User: The target is a DUF4326 domain-containing protein from Pseudomonadota: MIQPGDVRVVSKRKGGTAPEPGEVVIDIDRTNPVLGNRHVLRDHRDAAGRQAVIEAFERDLEADLAAGGPMHAEIVRLATRVLAGERLALRCWCAPDRCHGDPIRDAIRSEAGLAPACDLSPARQAALF

The starting minibinder is: QRERRRARNRQLRRLYESYLAVYREFKSPKQRDAFERIKRRMSQGASVEEIREEFRELIREIVEEYREERRRRRQ

Predicted complex (target, then binder):
């Protein structure tokens, strides 16, 4: 039996987490017309601004998933590849900082029937630090 | 309540069409039968959550058939 694949977020930045050999790279920055985050972060050091653009993307994603829109269709395609055994590396500029890749990864995992990436709520997890 | 049911029905139709668009190129008779079964479940009042799970099961079945075909080609 072929083991299922996986999906994780990696970075385009030098020194960030790089994709491994055997992973299929899926760029999710602005070059991706479906999964790119169109909400602009003016200052990447602005943690509150980063959280706000991610939450805006999450709202767009949630609405698209509920409506069966273009993001939903792409996520279903990617989840199917994961189930077929592919290991996907969602690549963006923000990682390891929190980014819109996190909710995309979670949506792909949910569609593929994999366990959630994090068992704690964001608020609870933040309180531990 | 009537508005909530109509909204659910619109949501389900759009989800169904989205999945159909992804898998239509496979054109397997088994997939067509599964899509018709899911369509019947939708008309019988299944919840959005139940229908999403039906599609996840369909995806698992498609992937398993694909994996089996690949194993045979390698022999």
């Amino acid at each position: 039996m072929i083991q299922p694949g996986d999906v994780r977020v990696v970075s385009k930045r030098k020194g960030g987490t790089a994709p491994e050999p055997g992973e299929v790279v899926i760029d999710i920055d602005r070059t991706n017309p479906v999964l790119g985050n169109r909400h602009v972060l003016r200052d990447h050091r602005d943690a509150a601004g980063r959280q706000a653009v991610i939450e805006a993307f999450e709202r767009d994603l949630e609405a698209d998933l509920a409506a069966g829109g273009p993001m939903h269709a792409e996520i279903v395609r990617l989840a199917t590849r994961v189930l077929a055994g592919e290991r996907l590396a969602l690549r963006c500029w923000c990682a390891p900082d929190r980014c819109h890749g996190d909710p995309i990864r979670d949506a792909i995992r949910s569609e593929a029937g994999l366990a959630p990436a994090c068992d704690l709520s964001p608020a609870r997890q933040a309180a531990l630090f | 309540q009537r508005e909530r049911r109509r909204a659910r029905n619109r949501q389900l139709r759009r989800l169904y069409e989205s999945y159909l668009a992804v898998y239509r190129e496979f054109k397997s008779p088994k997939q067509r039968d599964a899509f018709e079964r899911i369509k019947r479940r939708m008309s019988q009042g299944a919840s959005v959550e139940e229908i999403r799970e039906e599609f996840r099961e369909l995806i698992r079945e498609i992937v398993e058939e694909y994996r089996e075909e690949r194993r045979r080609r390698r022999q």

Where does it sit?

Model: Binder helix 1 lies along target A66 to T80 and reaches E111, while helix 3 meets target I2, L65, L83, A84 and S110. All structures and binding changes here are computed, not measured.

User: Call the best design so far the incumbent. Would swapping it for the Q11L, E57Y, E61M variant improve binding?

Model: Yes, a predicted improvement, making this the incumbent. Binder Q11 hydrogen-bonds to the backbone of target A66; leucine instead rests against A67, plausibly a good nonpolar match. Binder positions 57 and 61 make no lasting contact before or after, though no substitution can be credited alone.

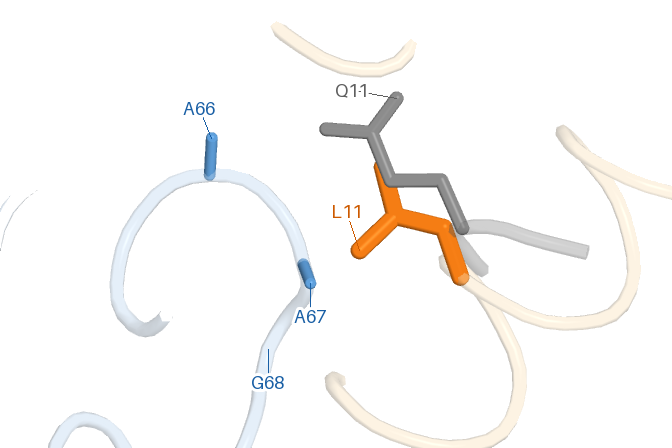
Q11L is shown by target A66, A67 and G68, with the old side chain gray, the new orange and target residues blue. The close-ups each come from a single predicted structure, whose polar contacts are dashed; a bond that most other predictions lack is treated as absent in the text.

User: What would you expect from L11R, L15N and S18V?

Model: Expect weaker binding, likely. Binder N15 gains hydrogen bonds to target H72 and E111, and valine at 18 spreads onto target G68, H72 and V76. But position 11 leaves target A67 and the binder shifts, pulling its V22 and F26 off target T80. Those losses may outweigh the gains.

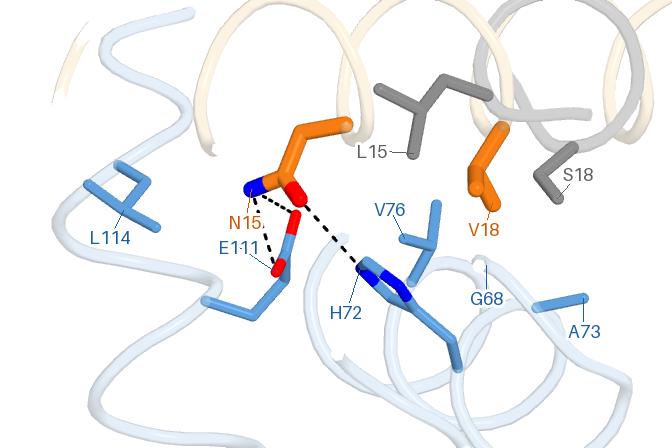
S18V and L15N appear with target H72, A73, V76 and E111.

User: What is the effect of V63F?

Model: Negative, by prediction. Phenylalanine keeps valine's contacts with target L83 and A84 and reaches T80, but binder F26 loses T80. The two rings may compete for that patch.

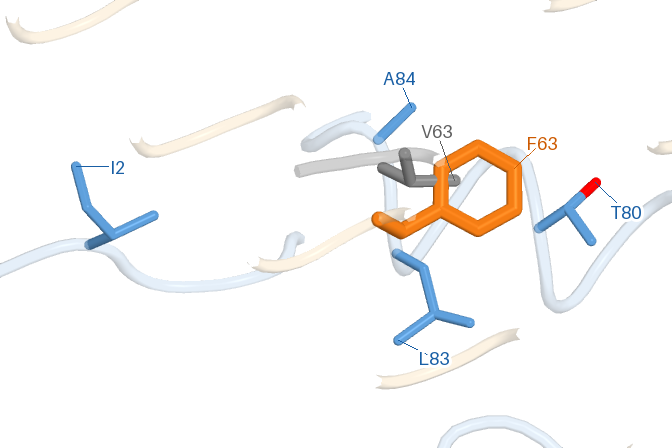
V63F sits beside target T80, L83 and A84.

User: Is the Y19Q, V22I, R52H, R56M variant stronger or weaker than the incumbent?

Model: Far weaker in the model, with no reliable placement. In the incumbent, binder Y19 and V22 cover target V76, binder R52 bonds to the target backbone, and binder R56 forms a salt bridge with target E111. Losing the ring and both arginines probably removes several anchors together.

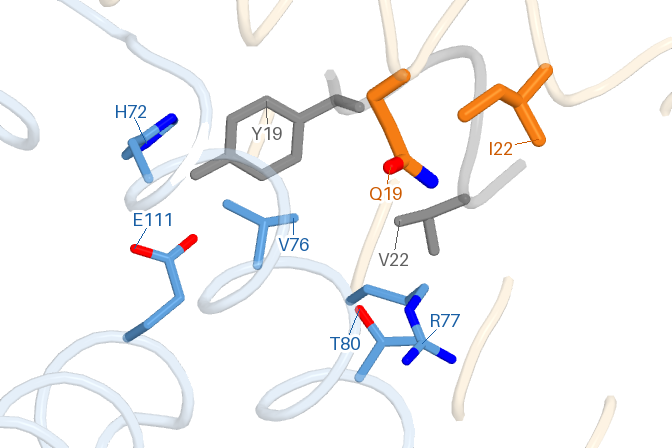
Y19Q and V22I are overlaid on the earlier pose near target H72, V76 and T80.

User: Is binding diminished with L11H, S18W and E64M?

Model: Yes, predicted binding is greatly diminished, and no convincing complex emerges. Binder S18 lies against target A73, where tryptophan may be too bulky, although the other substitutions could contribute.

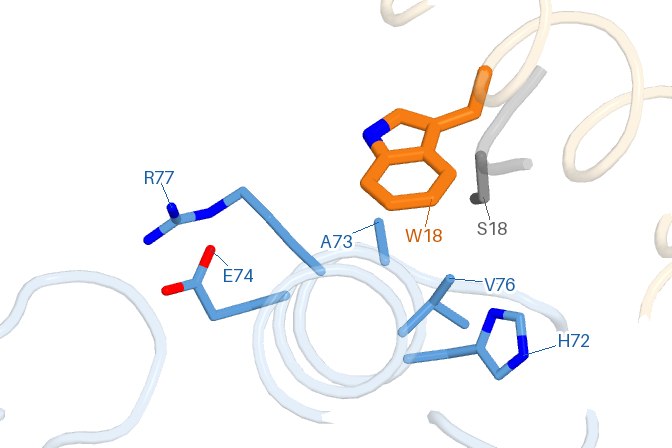
S18W is overlaid on the earlier pose near target H72, A73 and V76.

User: Do L11F, R14Q, Y57F and E64F sacrifice binding strength?

Model: Yes, a great deal of predicted strength, and the docking becomes uncertain. Binder L11 and R14 normally meet target A67 and G68, so disturbing that end of the interface is one possible cause.

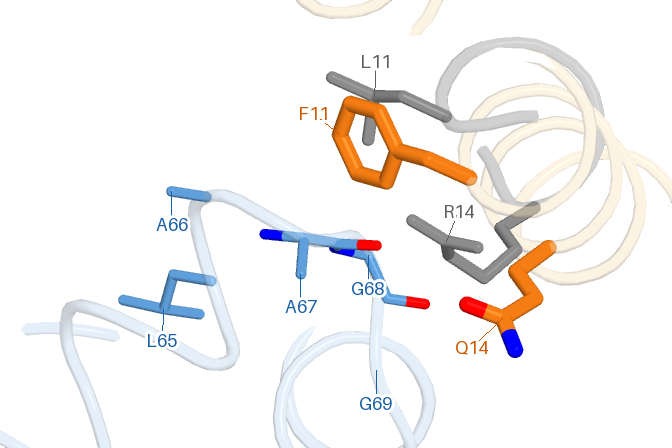
L11F and R14Q appear with target A66, A67 and G68.

User: Would switching to R14W, F26M, E64R and R67Y improve on the incumbent?

Model: No, a large predicted setback, without a dependable pose. Binder R14 and R67 donate hydrogen bonds to the target backbone, which stiffer aromatic rings may not reproduce, and binder F26's contact with target T80 is also at stake.

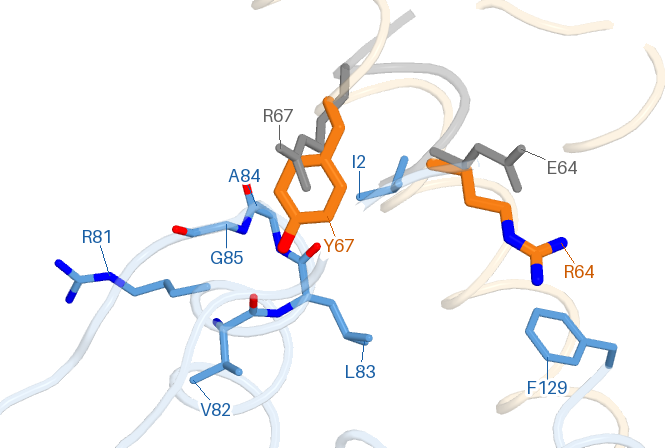
R67Y and E64R are overlaid on the earlier pose near target I2, L83 and A84.

User: What would you expect from E64Y alone?

Model: Expect stronger binding, probably; this becomes the incumbent. The glutamate has no stable partner, whereas tyrosine grazes target M1. Binder E68 also gains target I2, while binder I59 loses target T80. A ring may suit the target's nonpolar N-terminus, but such light contact explains little.

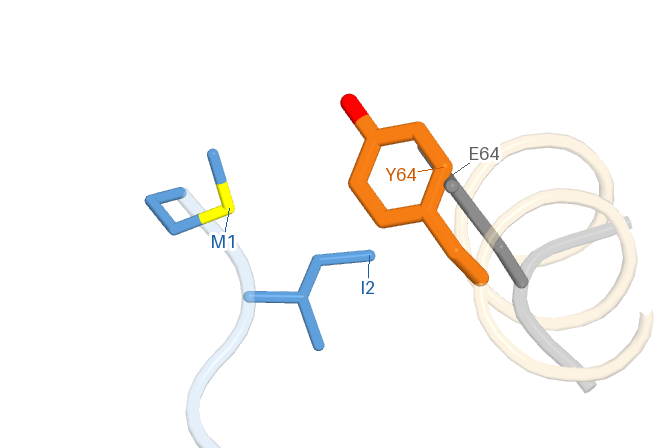
E64Y is shown beside target M1 and I2.

User: What is the effect of L11Y, Y19K and R71F?

Model: Negative, sharply so in the prediction, which cannot place the binder confidently. Binder Y19 lies on target H72 and V76 and hydrogen-bonds to E111. Lysine could pair with that glutamate, but probably cannot replace the ring's broad surface. The other substitutions may share the blame.

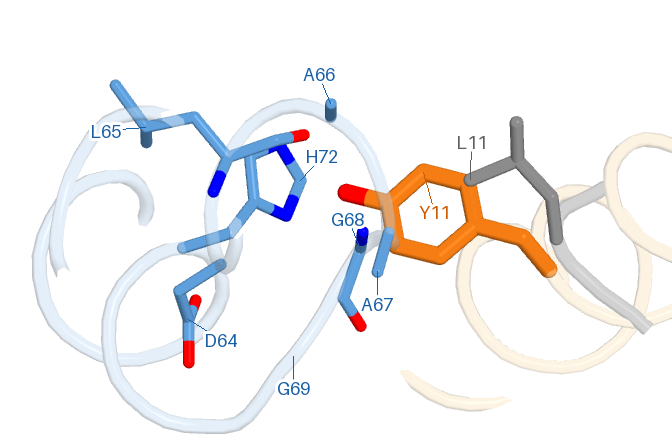
L11Y is overlaid on the earlier pose near target A66, A67 and G68.

User: Is the R14N variant a stronger or weaker binder?

Model: Neither; it is predicted about on par, so the incumbent stays. Asparagine keeps the backbone hydrogen bond to target A67 and adds one to G68. This spot apparently does not need arginine's length or charge.

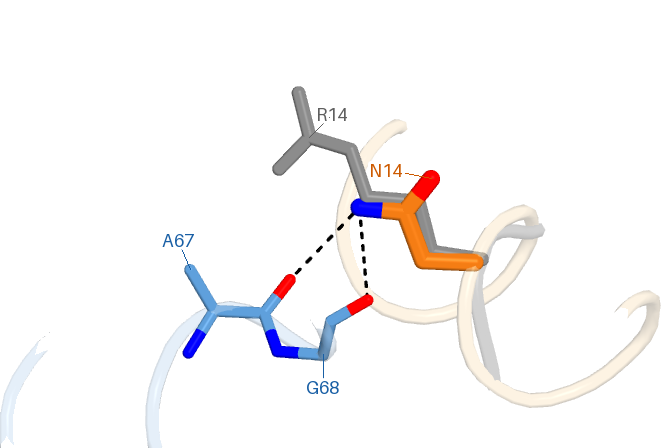
R14N appears with target A67 and G68.

User: Is binding diminished when R14N comes with F26W, E53R and R67L?

Model: No, predicted binding is enhanced, and all four are carried forward. Where binder F26 touches target T80, the larger tryptophan extends to R81 and A84. Leucine at 67 gives up backbone bonds to target Q3 and L83 and only brushes A84. Binder N14 still holds target A67, and position 53 stays off the interface. The tryptophan is a plausible source of the gain, but no variant isolates it.

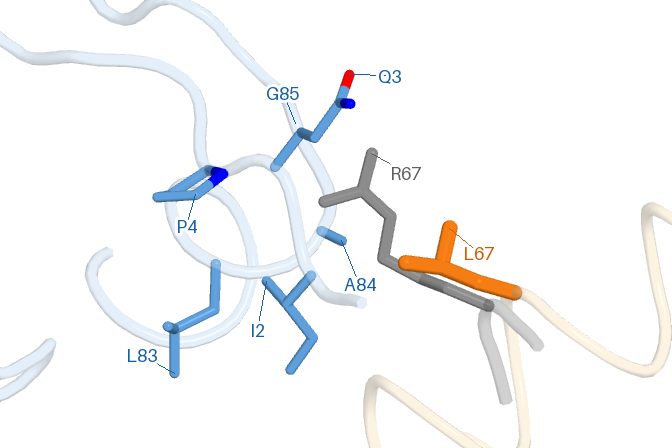
R67L is shown with target I2, Q3, L83 and A84.

User: Do N14T, Y19A and W26S sacrifice strength?

Model: Yes, modelled strength falls steeply, leaving no clear binding mode. Small side chains replace the rings covering target H72, V76, T80 and R81, presumably stripping away much of the buried surface.

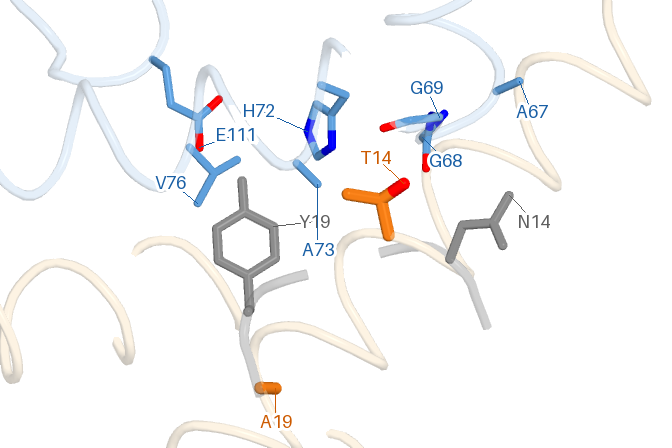
N14T and Y19A are overlaid on the earlier pose near target G68, H72 and E111.

User: Would adopting W26V, I59R, R60A and Y64A be an improvement?

Model: No, a major computed setback, with the placement unresolved. The substitutions at 26, 60 and 64 shorten side chains that touch target T80, L83 and M1, respectively. Arginine at 59 puts a charge where isoleucine again meets target T80 in this incumbent. Both kinds of change could spoil the packing.

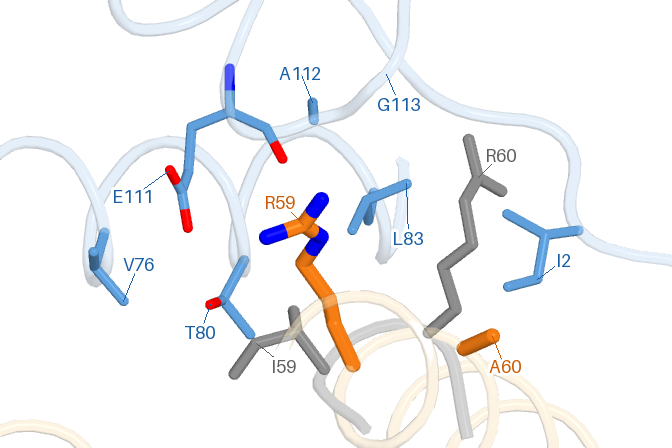
I59R and R60A are overlaid on the earlier pose near target T80, L83 and A112.

User: What should I expect from N14Q, S18Q and R60M?

Model: Expect much weaker binding, likely, and no trustworthy pose. Methionine's side chain cannot make binder R60's hydrogen bond to the backbone of target A112, and the longer glutamines may crowd target G68 and A73.

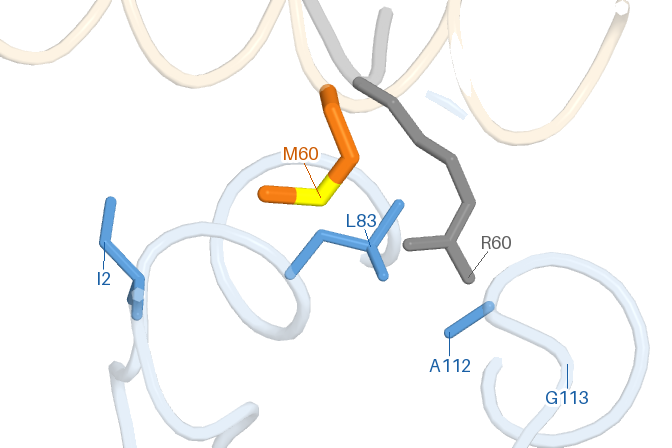
R60M appears with target L83, A112 and G113.

User: How do S18A, W26D and Y64A affect binding?

Model: Negatively, by a wide predicted margin. Alanine at 18 keeps target A73, but aspartate at 26 loses tryptophan's hold on target T80, R81 and A84. Position 64 leaves target M1 and merely skims I2. Losing the aromatic contacts seems the likeliest cause.

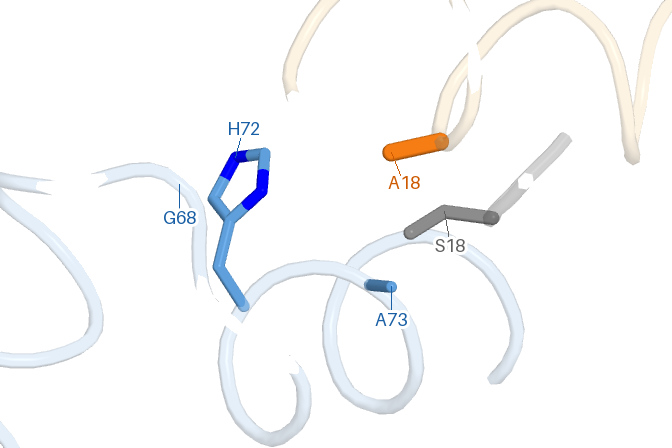
S18A is shown by target G68, H72 and A73.

User: Is the Y19I, R52F, I59E variant stronger or weaker?

Model: Much weaker, as modelled, with no settled orientation. It removes the groups that hydrogen-bond to target E111, L65 and A66, and may bury an acid against target T80. These effects cannot be separated here.

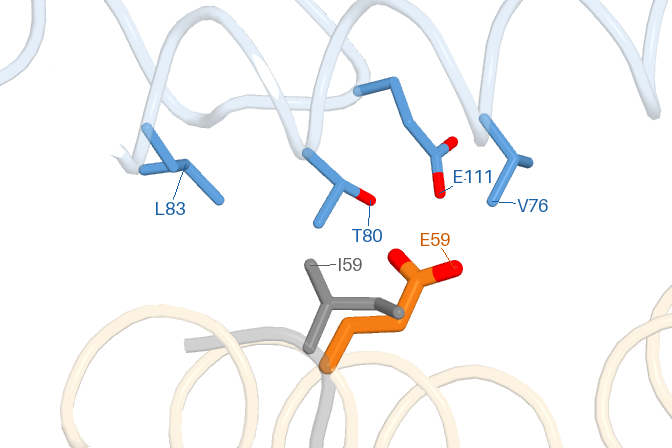
I59E is overlaid on the earlier pose near target V76, T80 and L83.

User: Is binding diminished by R52F alone?

Model: Yes, predicted binding drops severely, and no credible complex remains. Binder R52 hydrogen-bonds to the backbone of target L65 and A66, which a phenyl ring cannot do. That suggests a key anchor, whose loss could also account for both earlier variants that replace it.

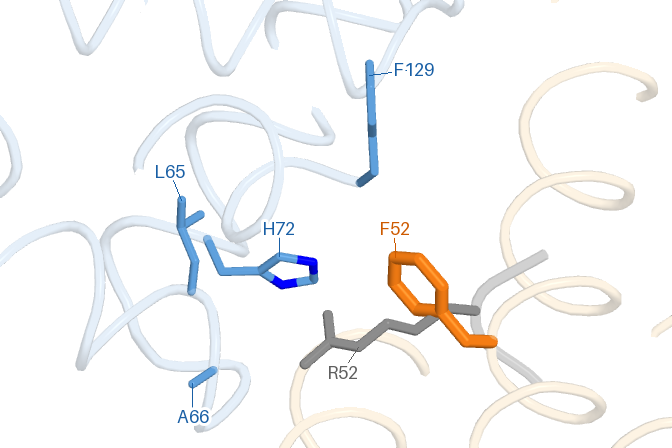
R52F is overlaid on the earlier pose near target L65, A66 and H72.

User: Which design comes out best overall?

Model: The one carrying Q11L, R14N, F26W, E53R, E57Y, E61M, E64Y and R67L, predicted to bind far better than the start, with a confidently modelled interface: QRERRRARNRLLRNLYESYLAVYREWKSPKQRDAFERIKRRMSQGASVEEIRREFRYLIRMIVYEYLEERRRRRQ

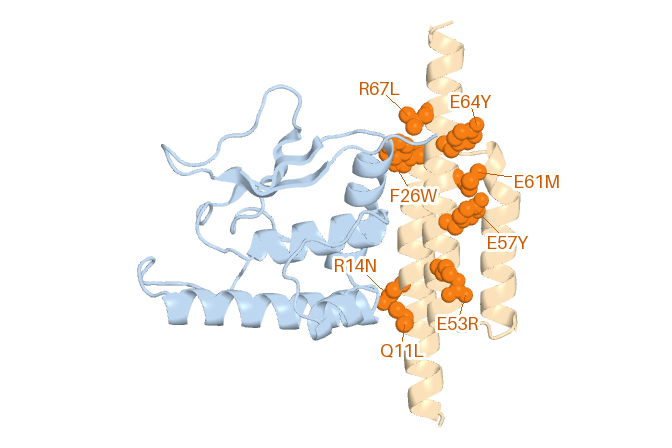
The final complex shows the target in pale blue, the binder in pale orange and the substituted side chains as orange spheres.

User: What does this target want from a binder?

Model: The predictions favor nonpolar packing edged by hydrogen bonds. On binder helix 1, that means tyrosine at 19 for target H72, V76 and E111, valine at 22, and tryptophan at 26 for target T80, R81 and A84. Leucine at 11, asparagine or arginine at 14 and a small serine at 18 suit the stretch from target A67 to A73.

On helix 3, they favor arginine at 52 for the backbone of target L65 and A66, with arginines at 56 and 60 for target E111 and A112. Isoleucine at 59 and valine at 63 supply compact packing, and tyrosine at 64 reaches target M1.

They disfavor replacing binder R52, putting a bulky ring at 63, shrinking the aromatics at 19 and 26, or charging position 59. Only positions 14, 52, 63 and 64 are varied alone, so the other preferences are less certain.